# A nanobody against a STAS/SEC14 domain protein

An arginine stands in a loop at the edge of this site, beside a helix and a stretch rich in glycine and alanine. The target is a STAS/SEC14 domain-containing protein from Cesiribacter, possibly a single domain of it, and the binder is a nanobody. All structures here are modeled, so every binding effect is a prediction, not a measurement.

Target sequence: MISKQAATVRLFEKTYLVLEYDAQEQLLIQNWKGFASSVQFREGIEKSIDVFKQHKVTRLLSNTKDSAVVKKEDTDWAATYAVGKMLQHGLRSMAFIIPTNAFTQMSVKNFSGLAGGALDQQFFDDVDKAIVWLTAK

Starting nanobody: EVQLVESGGGVVQPGGSLRLSCVASRITFDESIMAWYRQTPGNQRDWLATIFSNGRTKYADSVKGRFTVSRDNAKNTVYLQMNSLRPEDTALYYCRDFVTNYWGQGTLVTVSS

Computed backbone of the complex, before any changes:
Amino acid sequence: MISKQAATVRLFEKTYLVLEYDAQEQLLIQNWKGFASSVQFREGIEKSIDVFKQHKVTRLLSNTKDSAVVKKEDTDWAATYAVGKMLQHGLRSMAFIIPTNAFTQMSVKNFSGLAGGALDQQFFDDVDKAIVWLTAK
Amino acid sequence: EVQLVESGGGVVQPGGSLRLSCVASRITFDESIMAWYRQTPGNQRDWLATIFSNGRTKYADSVKGRFTVSRDNAKNTVYLQMNSLRPEDTALYYCRDFVTNYWGQGTLVTVSS
Repeated sequence: MISKQAATVRLFEKTYLVLEYDAQEQLLIQNWKGFASSVQFREGIEKSIDVFKQHKVTRLLSNTKDSAVVKKEDTDWAATYAVGKMLQHGLRSMAFIIPTNAFTQMSVKNFSGLAGGALDQQFFDDVDKAIVWLTAK
Repeated sequence: EVQLVESGGGVVQPGGSLRLSCVASRITFDESIMAWYRQTPGNQRDWLATIFSNGRTKYADSVKGRFTVSRDNAKNTVYLQMNSLRPEDTALYYCRDFVTNYWGQGTLVTVSS
């Protein structure tokens, strides 16, 4: 069999967020897409925390390329509370895919500034480069 | 509830030193991930340093070589030794426990030129 073996399992799927987990690489991938309300955003983050609690995860890729802007209050909450929970459960490294939306870039920059001290973190314009960086750590 | 109390702030001349303390209560301190931040009026809190439960540390480039974070688990205390202080270090300094997501009230450091 020469075909590529799928390495990820889809653990959560909504129009605004798909979570994929690679157990071999201890990697959680958040694929954010479009608009998420405060309730939806926080639901997606809480589900991500559940993955850290239920599985061995040390690496996080936040794909925000096609994400709409998130309210500052929600990104502040994520960067403090959520990162704290993820760190407690093993998070060491986080990569971001640079959003195409300028207001979303501001949201991700705010998150990174608040959270970055506890994490090895890096920004990429390409998912494959981000995964290479995460798995080399 | 969880309580973090900073102390050691004050007025110091440029080039001087201060040591800040943060005493934690009602947490499992020897498993904590503790960090120091600072804030100037109208700005967000800037991360400065983190100390992990195993003693590993990380520093912001702006303070590396001048500031040292340390912990004393017997006293439930994290410290920030600040050397070679500059006027731009004037700020309200906060400690934070990442695990519980609690912050202290802050201690004011003023570096007068």

Numbering runs sequentially along each chain, with no antibody scheme. The arginine is target R92, the helix includes T80 to Q88, and the glycine-rich loop spans G116 to L119. Substitutions are always in the binder. Each variant is built on and compared with the baseline, the best design so far.

## The helix and the glycine-rich loop

What do I33->E in CDR1, T50->D in CDR2 and R96->L in CDR3 do?

Result: The variant ranks lower, with no reliable pose. In the baseline, I33 rests against target L87, T50 hydrogen-bonds to the target's G117 backbone, and R96 touches target T80. New carboxylates may suit this largely nonpolar patch poorly.

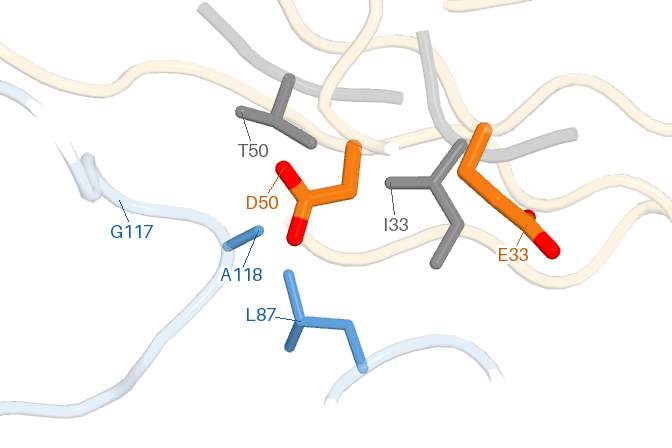
T50->D and I33->E near target L87, G117 and A118, with old side chains gray, new ones orange and target residues blue. Throughout, dashed lines are the polar contacts of just the one model drawn; the description keeps to bonds found in a majority of the models.

How does CDR3 respond to F98->M and N101->D?

Result: The predicted effect is negative, and docking becomes uncertain. The F98 ring covers target G84, L87 and A118, while N101 hydrogen-bonds to target T80. Methionine is more flexible and aspartate cannot donate a side-chain hydrogen bond, so either could matter.

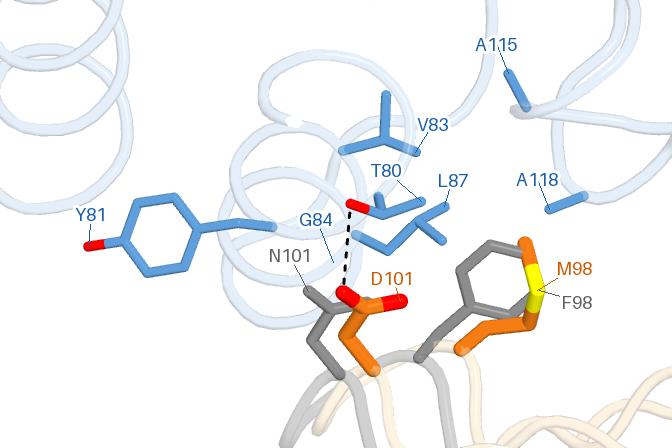
F98->M and N101->D near target T80, G84, L87 and A118.

What about T50->Y, R56->K and N101->S?

Result: This is a poorer predicted binder, without a settled pose. Tyrosine may crowd the target's G117, and serine may fall short of its T80. Lysine keeps the positive charge that CDR2's R56 holds near target R92.

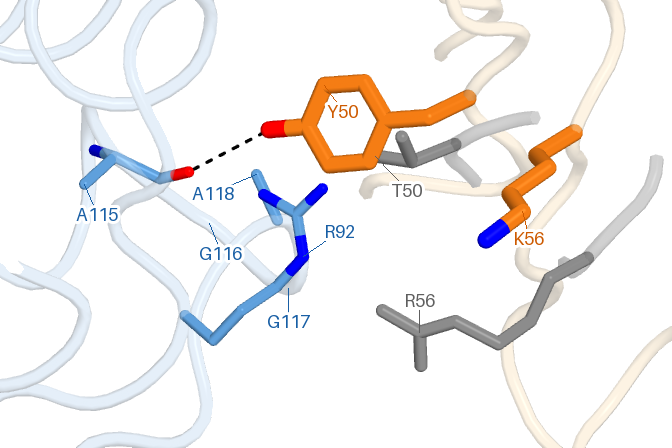
T50->Y and R56->K near target R92 and G117.

Suppose T50->I, F98->P and N101->D are combined?

Result: By the model, the variant is less likely to bind, and its placement is unclear. Isoleucine lacks the hydroxyl available to target G117, proline constrains CDR3, and aspartate changes the partner of target T80. Their effects cannot be separated.

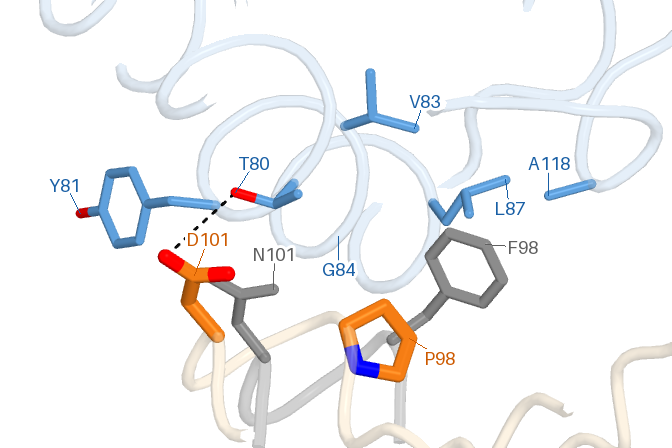
F98->P and N101->D near target T80, G84 and L87.

What follows from R96->L and F98->A?

Result: The pair is predicted to be harmful, and no dependable complex emerges. Both substitutions shorten side chains facing the target helix, which may leave T80, G84 and L87 less covered.

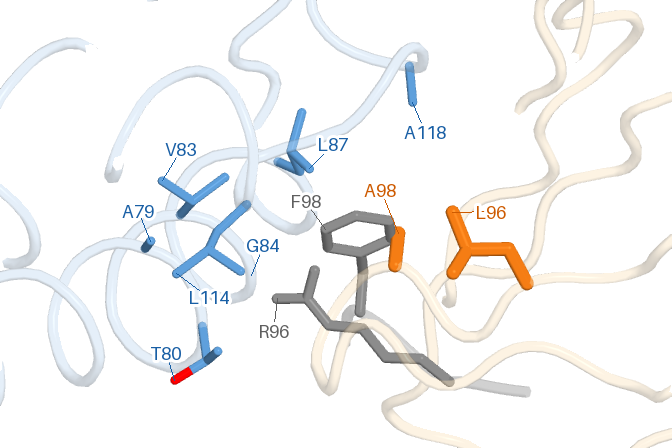
F98->A and R96->L near target T80, G84 and L87.

How do T50->R and V99->L fare?

Result: They rank lower, with the pose in doubt. CDR3's V99 lies against target Q88, and leucine is a modest enlargement. Arginine is a more drastic change and may be too bulky beside the target's G117.

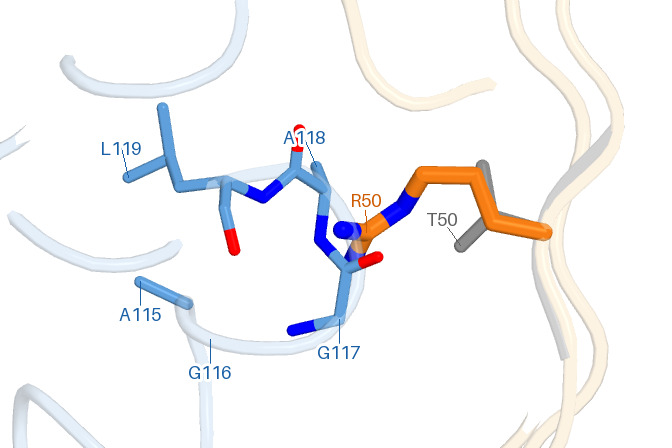
T50->R near target G117 and A118, with the variant overlaid on the earlier pose.

## CDR2 and its neighbors

What happens with R56->L, K58->I and F98->M?

Result: The predicted effect is negative, and the model cannot place the binder securely. CDR2's K58 forms a salt bridge with target D120 and a hydrogen bond to the target's L119 backbone. Isoleucine's side chain can make neither, which may outweigh any relief from removing the charge near target R92.

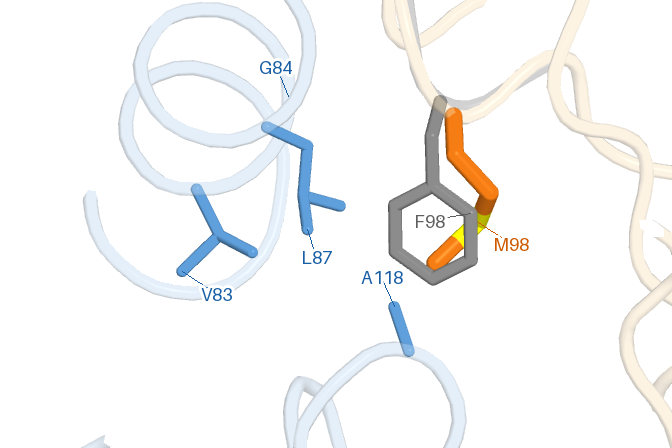
F98->M near target G84, L87 and A118, with the variant overlaid on the earlier pose.

What do two aspartates, S53->D and N101->D, bring?

Result: The variant is a poorer predicted binder with an unresolved pose. CDR2's S53 has no consistent target contact to lose, so suspicion falls on the bond from N101 to target T80, though added charge at either position could contribute.

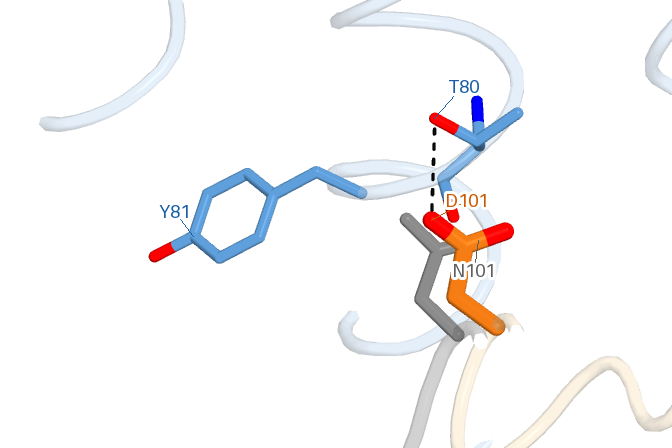
N101->D near target T80 and Y81.

And I33->P, F52->R and R96->K?

Result: This variant ranks lower and finds no trustworthy pose. Proline may disturb the contact with target L87, and lysine alters the side chain at target T80. CDR2's F52 only grazes target A118, but arginine there would bring another positive charge toward target R92.

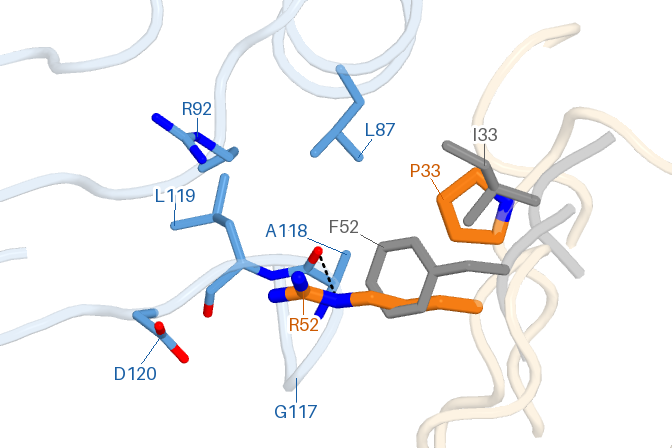
F52->R and I33->P near target L87, R92 and A118.

What comes of F52->L and V99->M?

Result: The variant is far more likely to bind, by the model, and becomes the baseline. L52 meets target L87, and M99 lies along target Y81, G84 and K85, where valine reached Q88. Binder E31 gains a backbone hydrogen bond to target Q88, while I33 and K58 add contact with target G84 and L119, respectively. Flexible nonpolar side chains may seat the helix better, but neither substitution is tested alone.

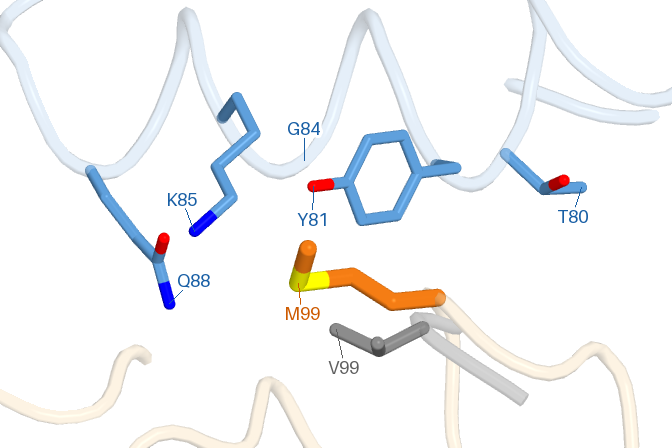
V99->M near target Y81, G84, K85 and Q88, with the old binder overlaid on the new pose.

What do I33->L and R56->Q do to this baseline?

Result: The predicted effect is strongly negative. L33 keeps target L87 and Q88 but loses G84. Q56 replaces a like-charge encounter with a hydrogen bond to target R92, yet binder L52 loses target L87 and K58 no longer nestles against target L119. Looser packing may outweigh the new bond.

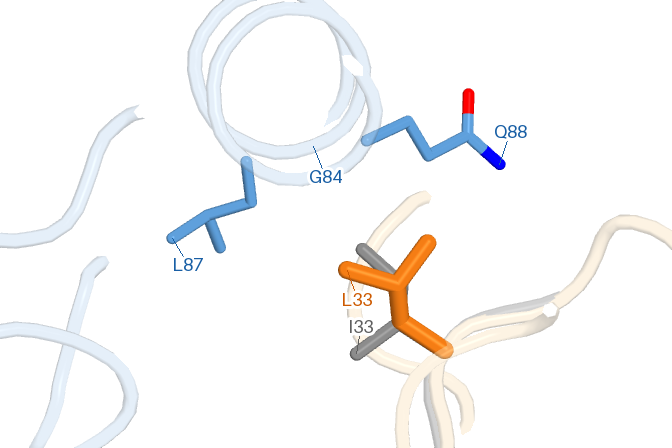
I33->L near target G84, L87 and Q88.

How do S53->N and F98->D compare?

Result: The pair ranks higher and is carried forward. N53 presses against target Q88, which serine only brushed. D98 gives up the ring's broad contact with the helix and loop, merely skimming target T80 and G116. Binder T50 now meets target A118, and K58 bonds to that residue's backbone, though K58's packing with L119 and N101's with T80 fade. A closer fit of CDR2 may compensate, but the contacts do not fully explain the gain.

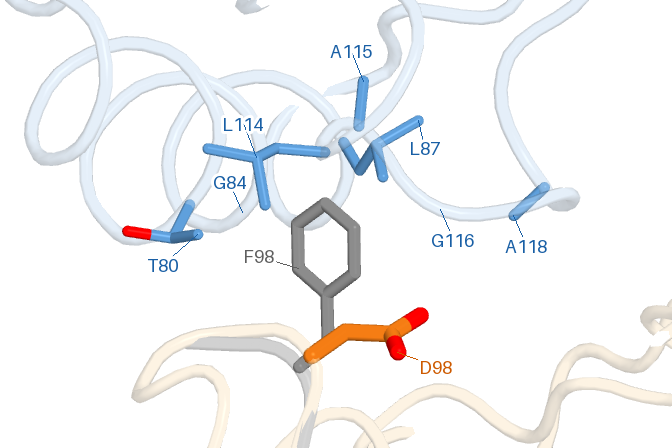
F98->D near target T80, G84, L87 and G116.

What is the effect of S32->D, R56->L and M99->V?

Result: The set is predicted to be very harmful, leaving the pose uncertain. CDR1's S32 has no regular target contact, and R56 leans on target R92 despite their like charges. Restoring valine probably sacrifices methionine's reach along target Y81, G84 and K85, though the other changes may contribute.

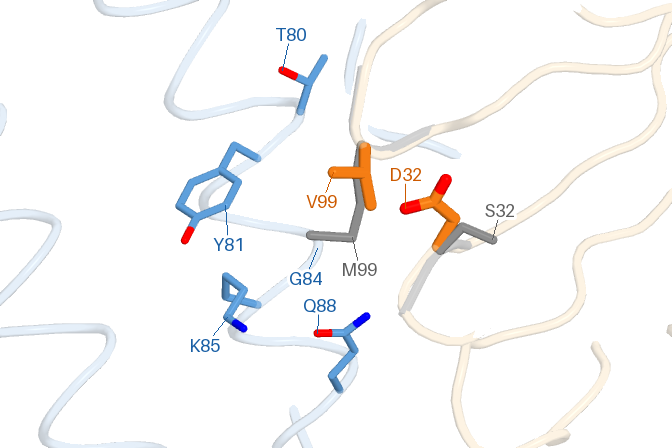
M99->V and S32->D near target Y81, G84 and K85, with the variant overlaid on the earlier pose.

## Around target R92 and Q88

What do L52->Y and R56->S change?

Result: The pair is predicted to be harmless, ranking about level, and the baseline stays. Y52 leaves target L87 to lie against R92 and A118, hydrogen-bonding to the A118 backbone, while S56 hardly reaches R92. Binder N101 regains target T80, but I33 loses target G84 and K58 its bond to A118. The gains and losses seem to cancel.

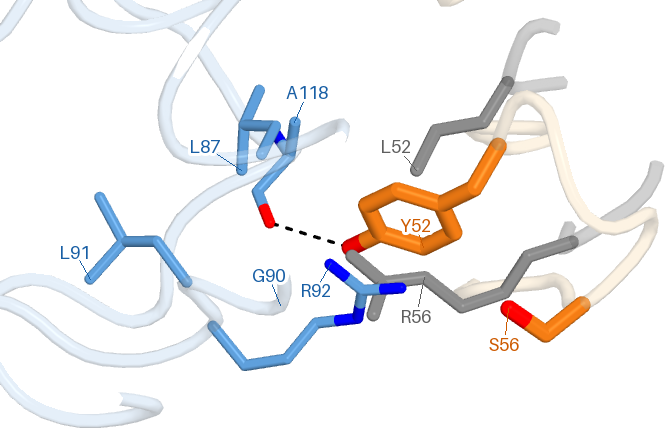
L52->Y and R56->S near target L87, R92 and A118.

What if L52->Y and R56->S are joined by N54->D?

Result: This is a better predicted binder and the new baseline. The previous variant's contact changes recur, and binder N53 adds a hydrogen bond to the target's Q88 backbone. Only N54->D separates the two variants, so it earns the credit in this setting. N54 has no lasting contact and D54 only just reaches target R92, suggesting a benefit from charge attraction more than packing.

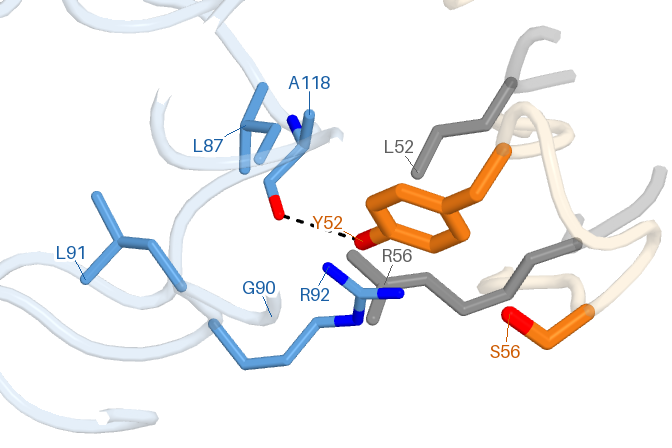
L52->Y and R56->S near target L87, R92 and A118.

How do Y52->H and N53->Y perform?

Result: They rank much lower, with no convincing pose. Histidine may be too short to repeat Y52's bond to the target's A118 backbone, and tyrosine puts a bulky ring where N53 fits against target Q88.

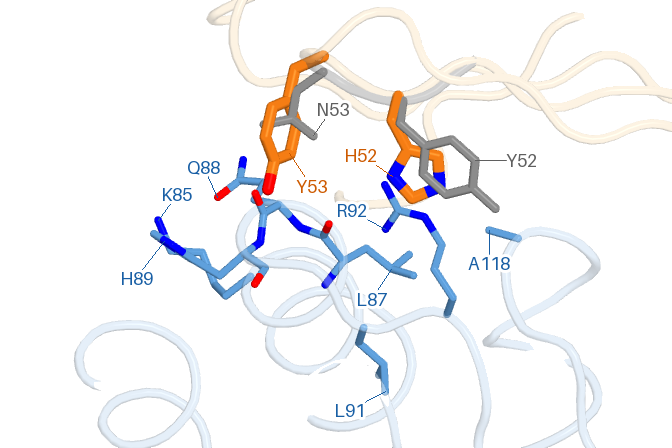
Y52->H and N53->Y near target Q88, R92 and A118, with the variant overlaid on the earlier pose.

What about D54->S and R96->H?

Result: By the model, the variant is much less likely to bind, and its docking is unreliable. Serine removes the negative charge near target R92. R96 now hydrogen-bonds to the target's L114 backbone, which histidine may not reach. Earlier designs dock without D54, so R96->H is a plausible but unproven cause.

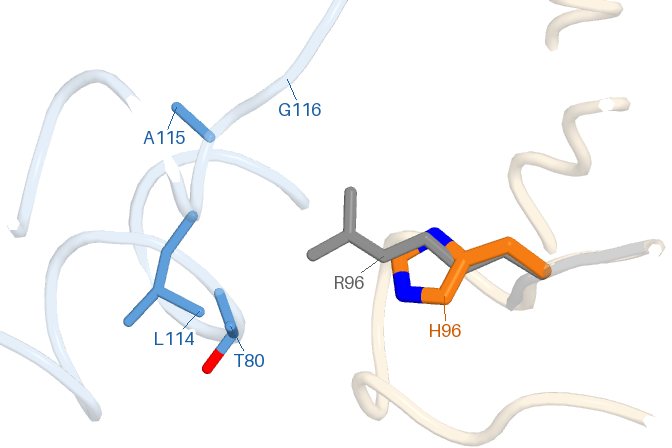
R96->H near target T80 and L114, with the variant overlaid on the earlier pose.

What happens when Y52->L accompanies N53->Y?

Result: The predicted effect is strongly negative. Y53 keeps both the packing and the backbone bond at target Q88, and binder I33 regains target G84. L52, however, has only glancing contact with target L87, R92 and A118 and loses the backbone bond. Leucine serves in earlier baselines, so its cost probably depends on its neighbors, or Y53 carries a penalty the contacts do not show.

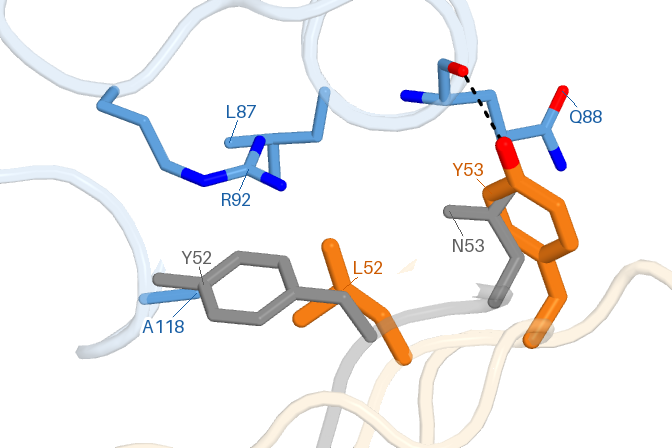
Y52->L and N53->Y near target L87, Q88, R92 and A118.

## What this target wants

The best design carries F52->Y, S53->N, N54->D, R56->S, F98->D and V99->M. It ranks far higher than the start, and its predicted interface is confident.

Final nanobody: EVQLVESGGGVVQPGGSLRLSCVASRITFDESIMAWYRQTPGNQRDWLATIYNDGSTKYADSVKGRFTVSRDNAKNTVYLQMNSLRPEDTALYYCRDDMTNYWGQGTLVTVSS

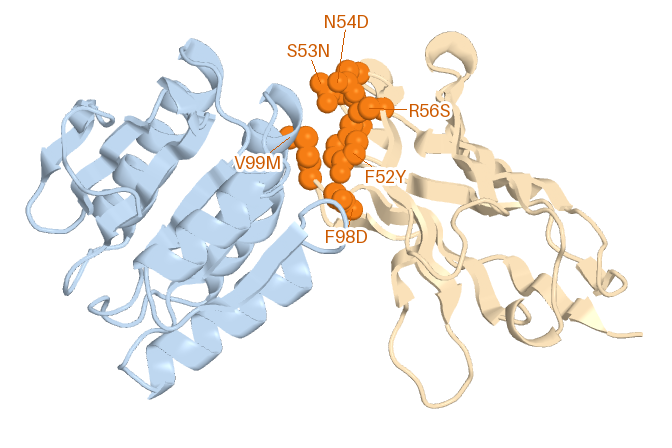
The whole final complex, with the target pale blue, the binder pale orange and side chains that differ from the start as orange spheres.

Along the target helix, the predictions favor nonpolar contact from binder I33 at L87 and M99 at G84, K85 and Q88. Polar partners complete it: N53 and the E31 backbone at Q88, and N101 at T80. Position 98 need not stay aromatic, since aspartate is accepted alongside N53.

At the target's glycine-rich loop, they favor framework W47 against G117 and a small T50 against A118. Long basic side chains suit the flanks, with R96 bonding to the L114 backbone and K58 to the G117 backbone and D120. Around target R92, they favor binder Y52, which also bonds to A118, with acidic D54 and small S56.

The predictions discourage replacing binder I33, T50, K58, R96 or N101, shortening M99, or placing tyrosine at 53. Each of these changes comes with others, so the cautions apply most firmly to the combinations tried.